Student: The target is a DUF4435 domain-containing protein from Pseudomonadota, possibly just one domain of it, and the binder is a nanobody.

Target: MLLVEGQDDAHSIIALCEAHDLADGLFSFFVCDSVSKALAKLDFLISDAEPRTAVGIVVDADEAGTAARWDAIRSKPEIRRHYSLPPAPDAEGTIVPGTDVLPALGVWLMPDNVNPGMLEDFLLHLAPPDGIAAARDTVAGVRGQPWAPFRDVHHSKAVIHTWLAWQDEPGKPLGQSITSHALRPHTPIALSFTDWLKRLFNA

Starting nanobody: QVQLAESGGGLVQPGGSLRLSCSASGGWFDSYAMGWYRQAPGKQRELVASIAPFTPDKTNYADSVKGRFTISRDNVEKRVYLEMNNLKPEDTAVYYCNAKKGDDDYWGQGTQVTVSS

What is the site like?

Tutor: It spans a helical face from Gln7 to Glu18, a loop containing Asp24, and a strand from Ser28 to Val31, with Asp33 just beyond. Both chains are numbered sequentially, without antibody numbering. All structures and outcomes here are predictions, with no measured affinities behind them.

Student: How does the nanobody sit at the start?

Tutor: From CDR1, Trp28 lies between the target's helix and loop, while Asp30 hydrogen-bonds to the backbone of target Phe29. From CDR2, Phe54 fits between helix and strand, and Thr55 and Pro56 rest on target Phe30.

Student: What does F29L+K101E do?

Tutor: It comes out ahead in the prediction and becomes the working design. Binder position 29 has no lasting target contact with either residue, and in CDR3, Glu101 only grazes the target's His11, where lysine packed. Elsewhere, binder Phe54 gains a backbone hydrogen bond with target Val31, and binder Lys58 a salt bridge with target Asp33. The benefit may be indirect, and neither mutation can be credited alone.

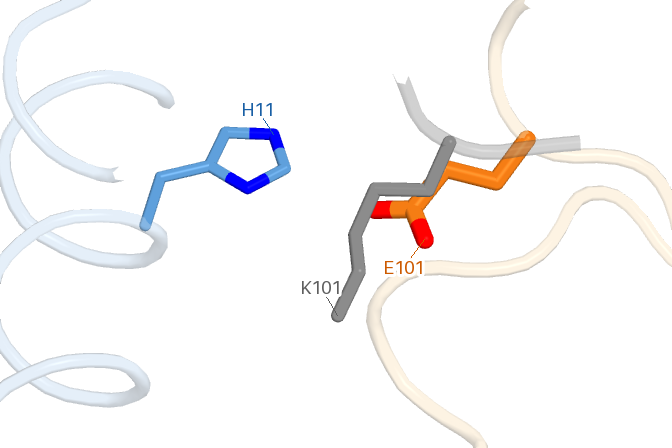
K101E beside target His11, with the old side chain gray, the new one orange and target residues blue. Throughout, dashed lines are the polar contacts of just the one model drawn; the description keeps to bonds found in a majority of the models.

Student: And G26P+D30F, both in CDR1?

Tutor: Predicted affinity falls sharply, and no reliable pose emerges. Binder Gly26 only brushed target Asp24, but proline restricts the backbone, and a phenylalanine side chain cannot make Asp30's hydrogen bond. Either could be responsible.

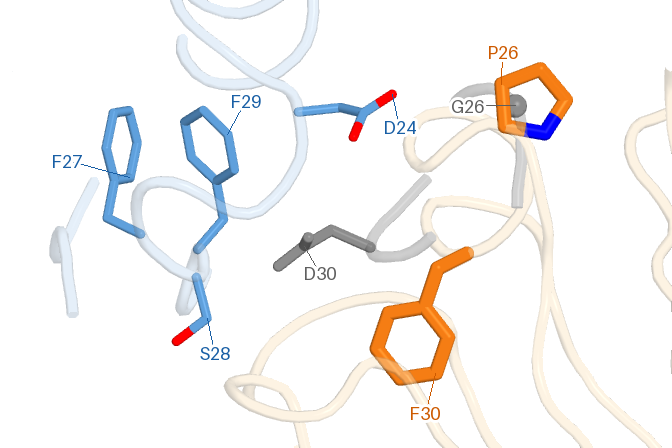
G26P+D30F laid onto the earlier pose, near target Asp24, Phe27, Ser28 and Phe29.

Student: What about F54L?

Tutor: This variant is a poorer predicted binder. Phe54 packs against the target's Gln7, Ala10, His11, Ile14, Phe29 and Val31. Leucine keeps most of that, along with the backbone bond, but misses Ile14, and binder Lys58 loses its salt bridge. The smaller side chain probably underfills the pocket.

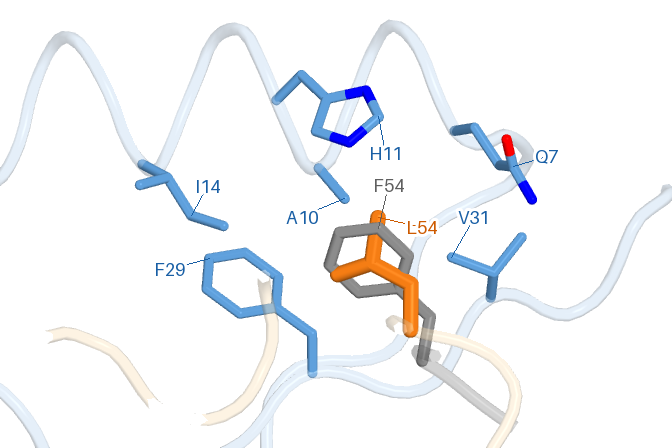
F54L among target Gln7, Ala10, His11, Ile14, Phe29 and Val31.

Student: How does E101K+D105S fare?

Tutor: The prediction is essentially level, so the working design stays. Neither new CDR3 residue holds a contact with the target, and Glu101 had only a glancing one with target His11. This suggests the glutamate is not essential.

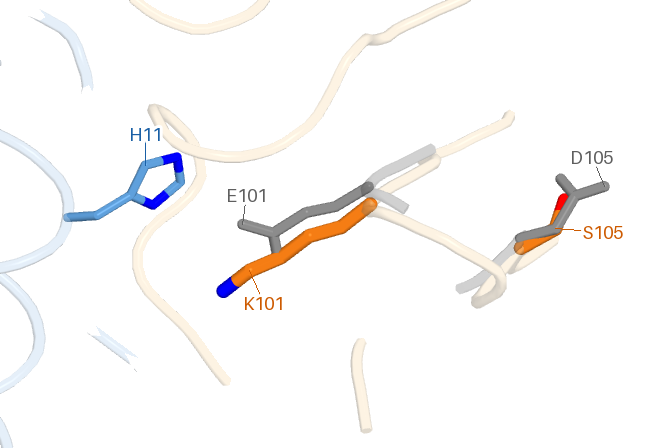
E101K+D105S, shown with target His11.

Student: What happens with D30S+P56E?

Tutor: The modelled interface deteriorates. Yet binder Ser30 retains the hydrogen bond to target Phe29, and Glu56 still packs on target Phe30 while adding contact with the target's Met1 and a salt bridge to its Arg52. The contacts don't explain the decline.

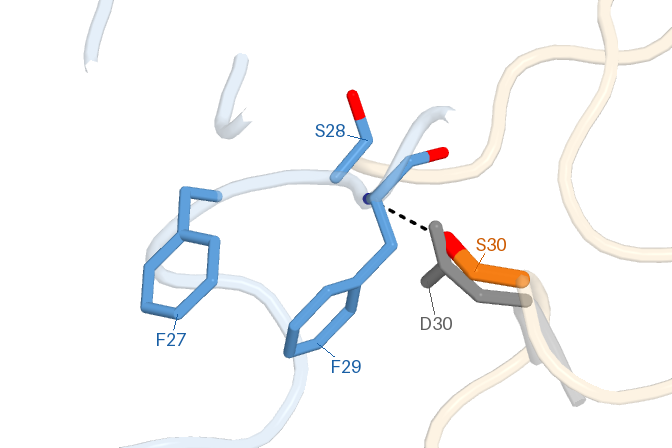
D30S beside target Phe27, Ser28 and Phe29.

Student: And W28T?

Tutor: It falls far behind in the prediction, with no dependable pose. The tryptophan spans the target's Ile14, Cys17 and Glu18 on the helix, Ala23, Asp24 and Phe27 in the loop, and Phe29 on the strand. Threonine is presumably much too small to replace that broad ring.

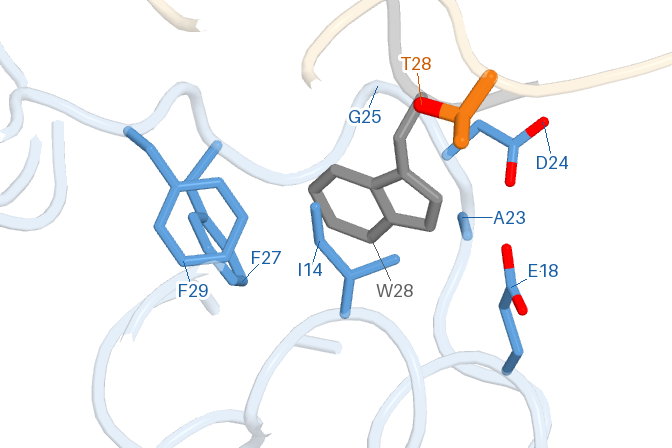
W28T with target Ile14, Glu18, Asp24, Phe27 and Phe29 among the surrounding residues.

Student: What does F54A give?

Tutor: A much poorer predicted binder. Alanine makes only faint contact with the target's Gln7, Phe29 and Val31, and the backbone bond to Val31 disappears. A methyl group likely leaves the pocket nearly empty.

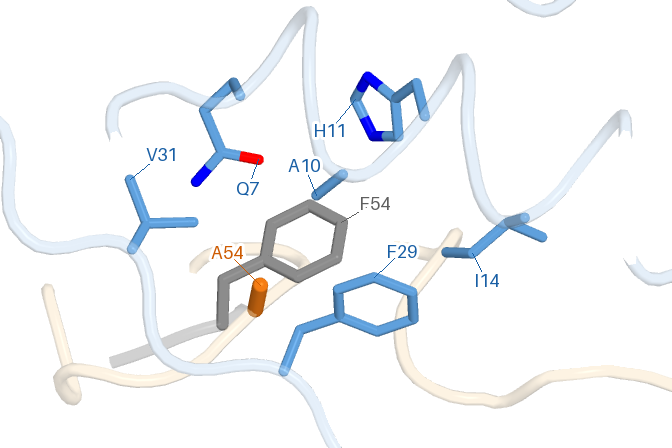
F54A amid target Gln7, Ala10, His11, Ile14, Phe29 and Val31.

Student: And F54Q?

Tutor: It is predicted to weaken binding greatly, and the nanobody has no convincing placement. Glutamine is longer than alanine, but its polar amide probably suits the target's hydrophobic Ala10, Ile14, Phe29 and Val31 poorly.

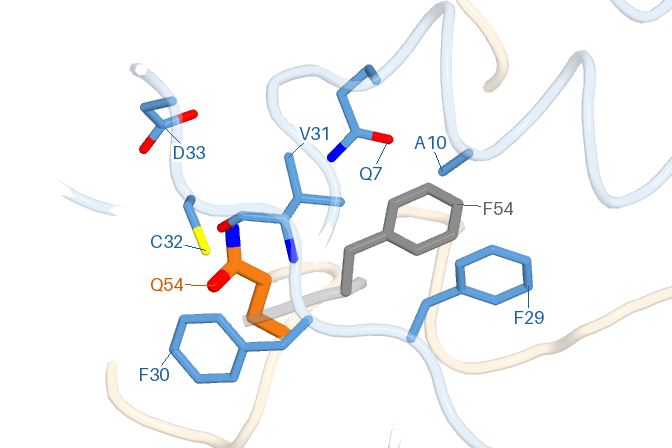
F54Q near target Gln7, Ala10, Phe29, Val31 and Asp33.

Student: What about G26S+G27T?

Tutor: Predicted affinity hardly moves, and the working design is unchanged. Binder Ser26 skims target Asp24 as glycine did, while Thr27 packs against it in place of Gly27's backbone hydrogen bond. This edge seems to tolerate small polar side chains.

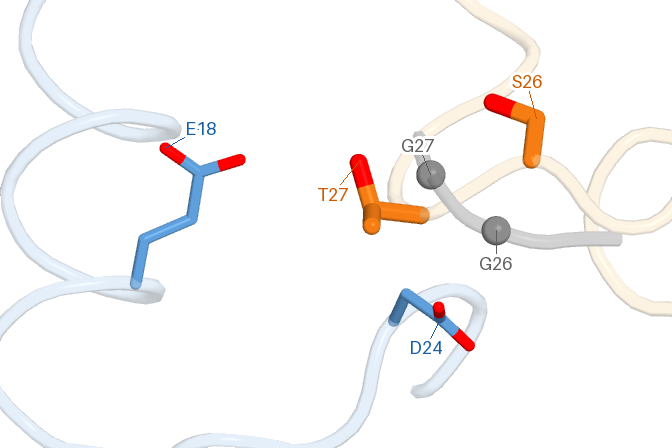
G26S+G27T near target Glu18 and Asp24.

Student: How does D30N+F54Y do?

Tutor: The modelled interface deteriorates severely, leaving no trustworthy pose. Asparagine removes the charge from the binder residue that bonds to target Phe29, and tyrosine brings a hydroxyl to a largely hydrophobic pocket. Both changes look conservative, and their effects can't be separated here.

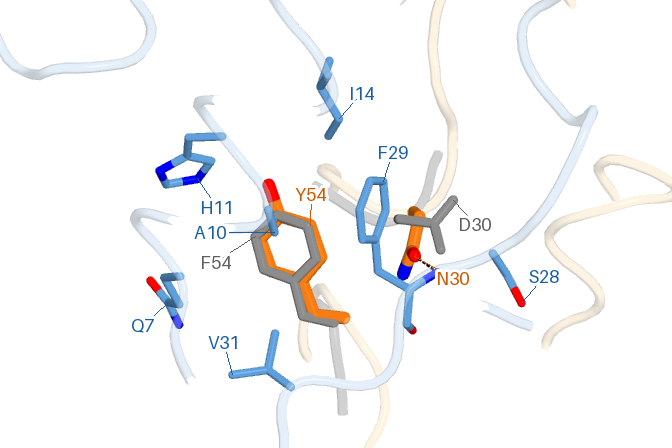
D30N+F54Y with target Gln7, His11, Ile14, Ser28, Phe29 and Val31.

Student: And G27R+F54M?

Tutor: That variant comes out behind in the prediction. Like leucine, Met54 keeps most pocket contacts but misses target Ile14. Binder Arg27 packs on target Asp24 without a salt bridge, the backbone bond to Asp24 now comes from binder Trp28, and framework Lys78 stops packing there. Poorer pocket filling is plausible, though the arginine may contribute.

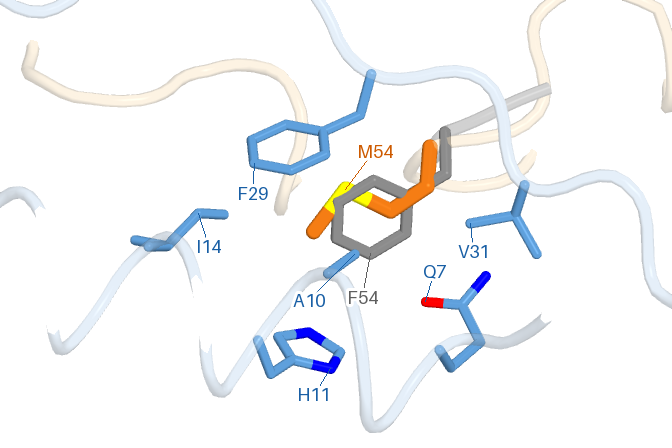
F54M among target Gln7, Ala10, His11, Ile14, Phe29 and Val31.

Student: What does D30S do alone?

Tutor: Predicted affinity drops steeply. Serine loses the bond to target Phe29 and merely brushes target Ile14. Binder Gly27 and Phe54 lose their backbone bonds and framework Val76 leaves target Phe27, although binder Thr55 gains backbone bonds to the strand and Glu101 packs on target His11. Aspartate may help hold the loops in register. Serine kept its bond alongside P56E, with a milder decline, so its effect seems to depend on context.

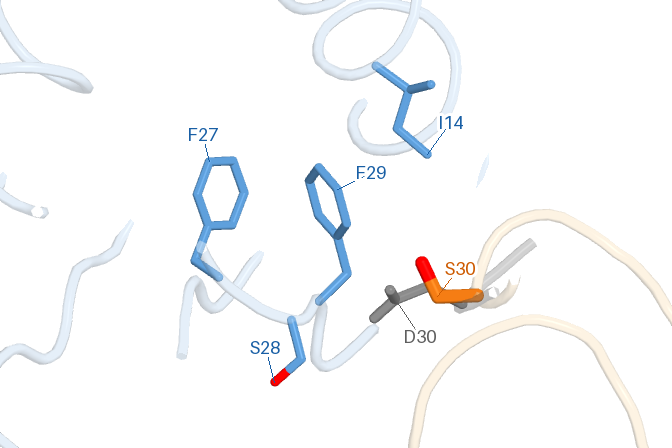
D30S near target Ile14, Phe27, Ser28 and Phe29.

Student: What about G26R+D30T?

Tutor: It is a far poorer predicted binder. Arg26 finds no stable contact, and Thr30 only grazes the target's Ile14 and Phe29. Binder Gly27, Phe54 and Val76 lose the same contacts as with D30S alone, which points toward the missing aspartate without clearing the arginine.

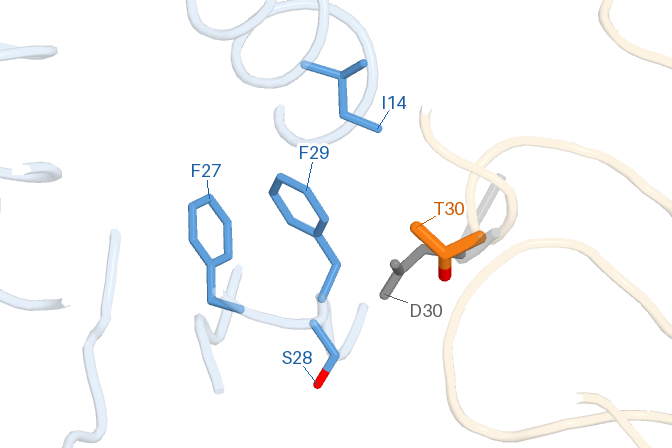
D30T near target Ile14, Phe27, Ser28 and Phe29.

Student: And T55R?

Tutor: Predicted affinity rises, making this the working design. Arginine keeps threonine's packing on target Phe30 and forms a salt bridge with target Asp33, while binder Lys58 gives up its own. Its long side chain may be better placed to pair with that carboxylate while lying against the ring.

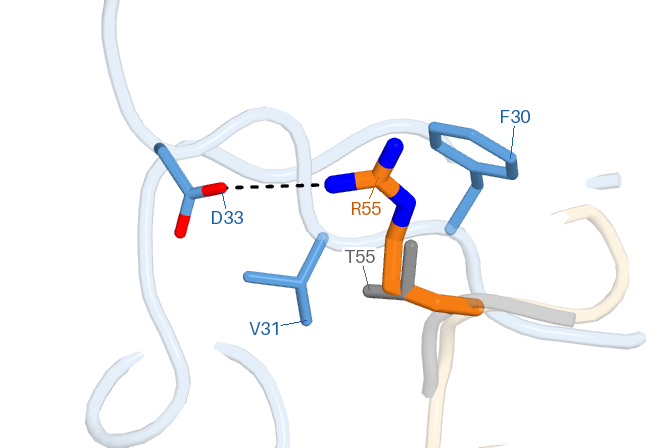
T55R beside target Phe30, Val31 and Asp33.

Student: How does D30T+D57P fare?

Tutor: The modelled interface deteriorates badly. Binder Thr30 bonds to target Asp24 instead of Phe29, and Pro57 lacks the packing that Asp57 had on target Phe30. Binder Trp28 shifts from target Phe29 toward Leu22 and Ala23, and binder Phe54 loses its backbone bond. The nanobody seems to slip along the site, and either mutation could contribute.

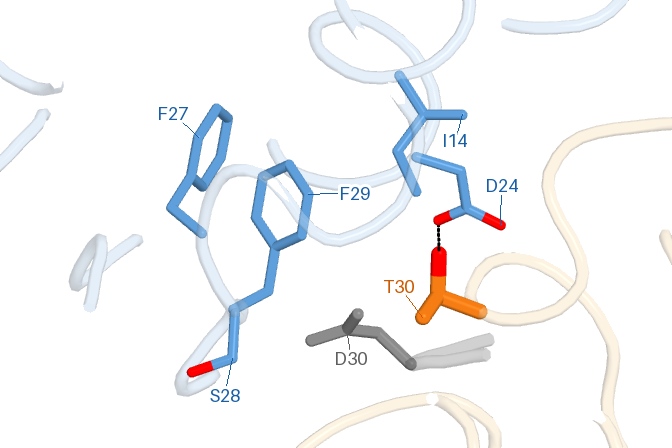
D30T with target Ile14, Asp24, Phe27, Ser28 and Phe29.

Student: What does P53A+K100E do?

Tutor: It is predicted to strengthen binding and is carried forward. Neither position holds a contact with the target before or after, so contacts offer no explanation. Alanine might relax CDR2 next to Phe54, or the CDR3 charge reversal might matter, but both are guesses.

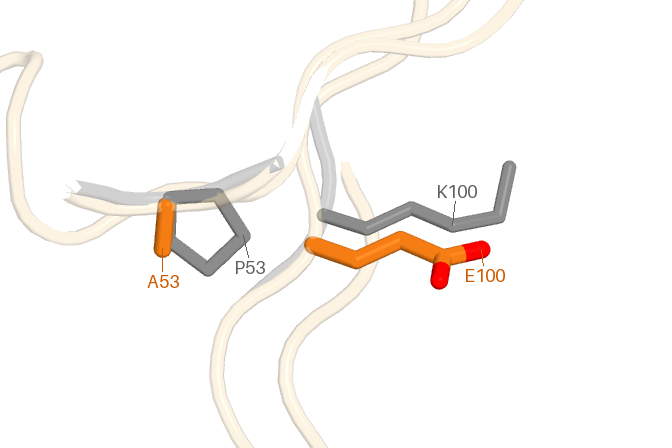
P53A+K100E, with no target residue close enough to be drawn.

Student: And R55G+P56A?

Tutor: That variant comes out far behind in the prediction. Gly55 loses the salt bridge to target Asp33, and both new residues only skim target Phe30. Binder Asp57 also leaves that ring, and Phe54 comes away from target Phe29. Trimming these side chains probably removes packing and loosens the loop.

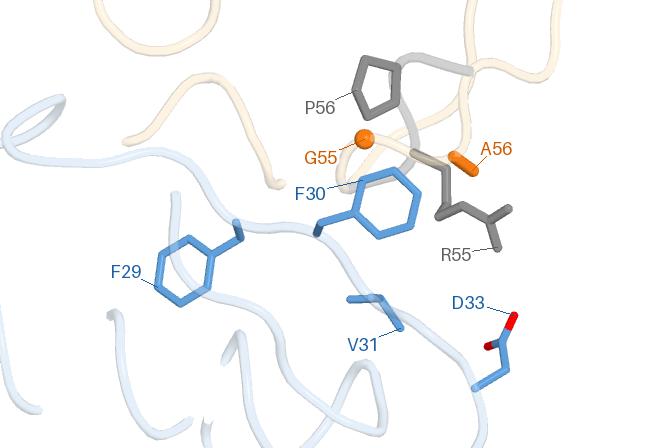
R55G+P56A near target Phe29, Phe30, Val31 and Asp33.

Student: Which design is best overall?

Tutor: The one carrying F29L+P53A+T55R+K100E+K101E. It is a far better predicted binder than the start, and its interface is modelled with confidence.

Final nanobody: QVQLAESGGGLVQPGGSLRLSCSASGGWLDSYAMGWYRQAPGKQRELVASIAAFRPDKTNYADSVKGRFTISRDNVEKRVYLEMNNLKPEDTAVYYCNAEEGDDDYWGQGTQVTVSS

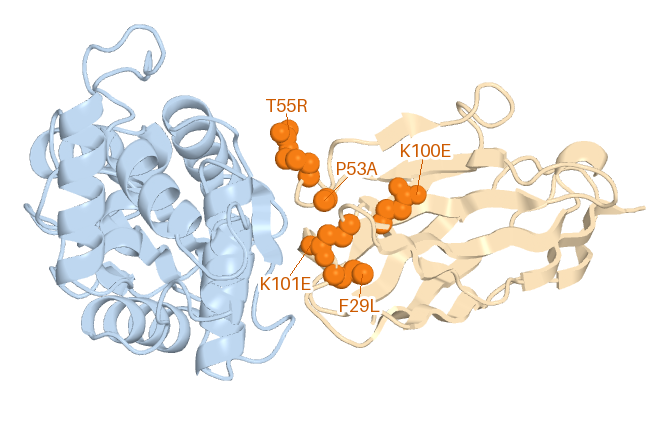
The whole final complex, with the target pale blue, the binder pale orange and side chains that differ from the start as orange spheres.

Student: So what does this target want from a binder?

Tutor: The predictions favor two aromatic anchors: binder Trp28 across the target's helix and loop, and binder Phe54 filling the pocket between helix and strand as far as target Ile14. They favor aspartate at binder position 30, bonding to the backbone of target Phe29, and arginine at 55, pairing with target Asp33. Binder Pro56 and Asp57 help cover target Phe30, while framework Val76 meets target Phe27 and framework Lys78 forms a salt bridge with target Asp24.

Small polar residues appear acceptable at binder positions 26 and 27, and changes outside the contact surface can help. The predictions argue against shrinking either anchor, putting a polar side chain at 54, or trimming 55 and 56 together. Every variant replacing Asp30 also falls behind, though only serine appears as a lone mutation.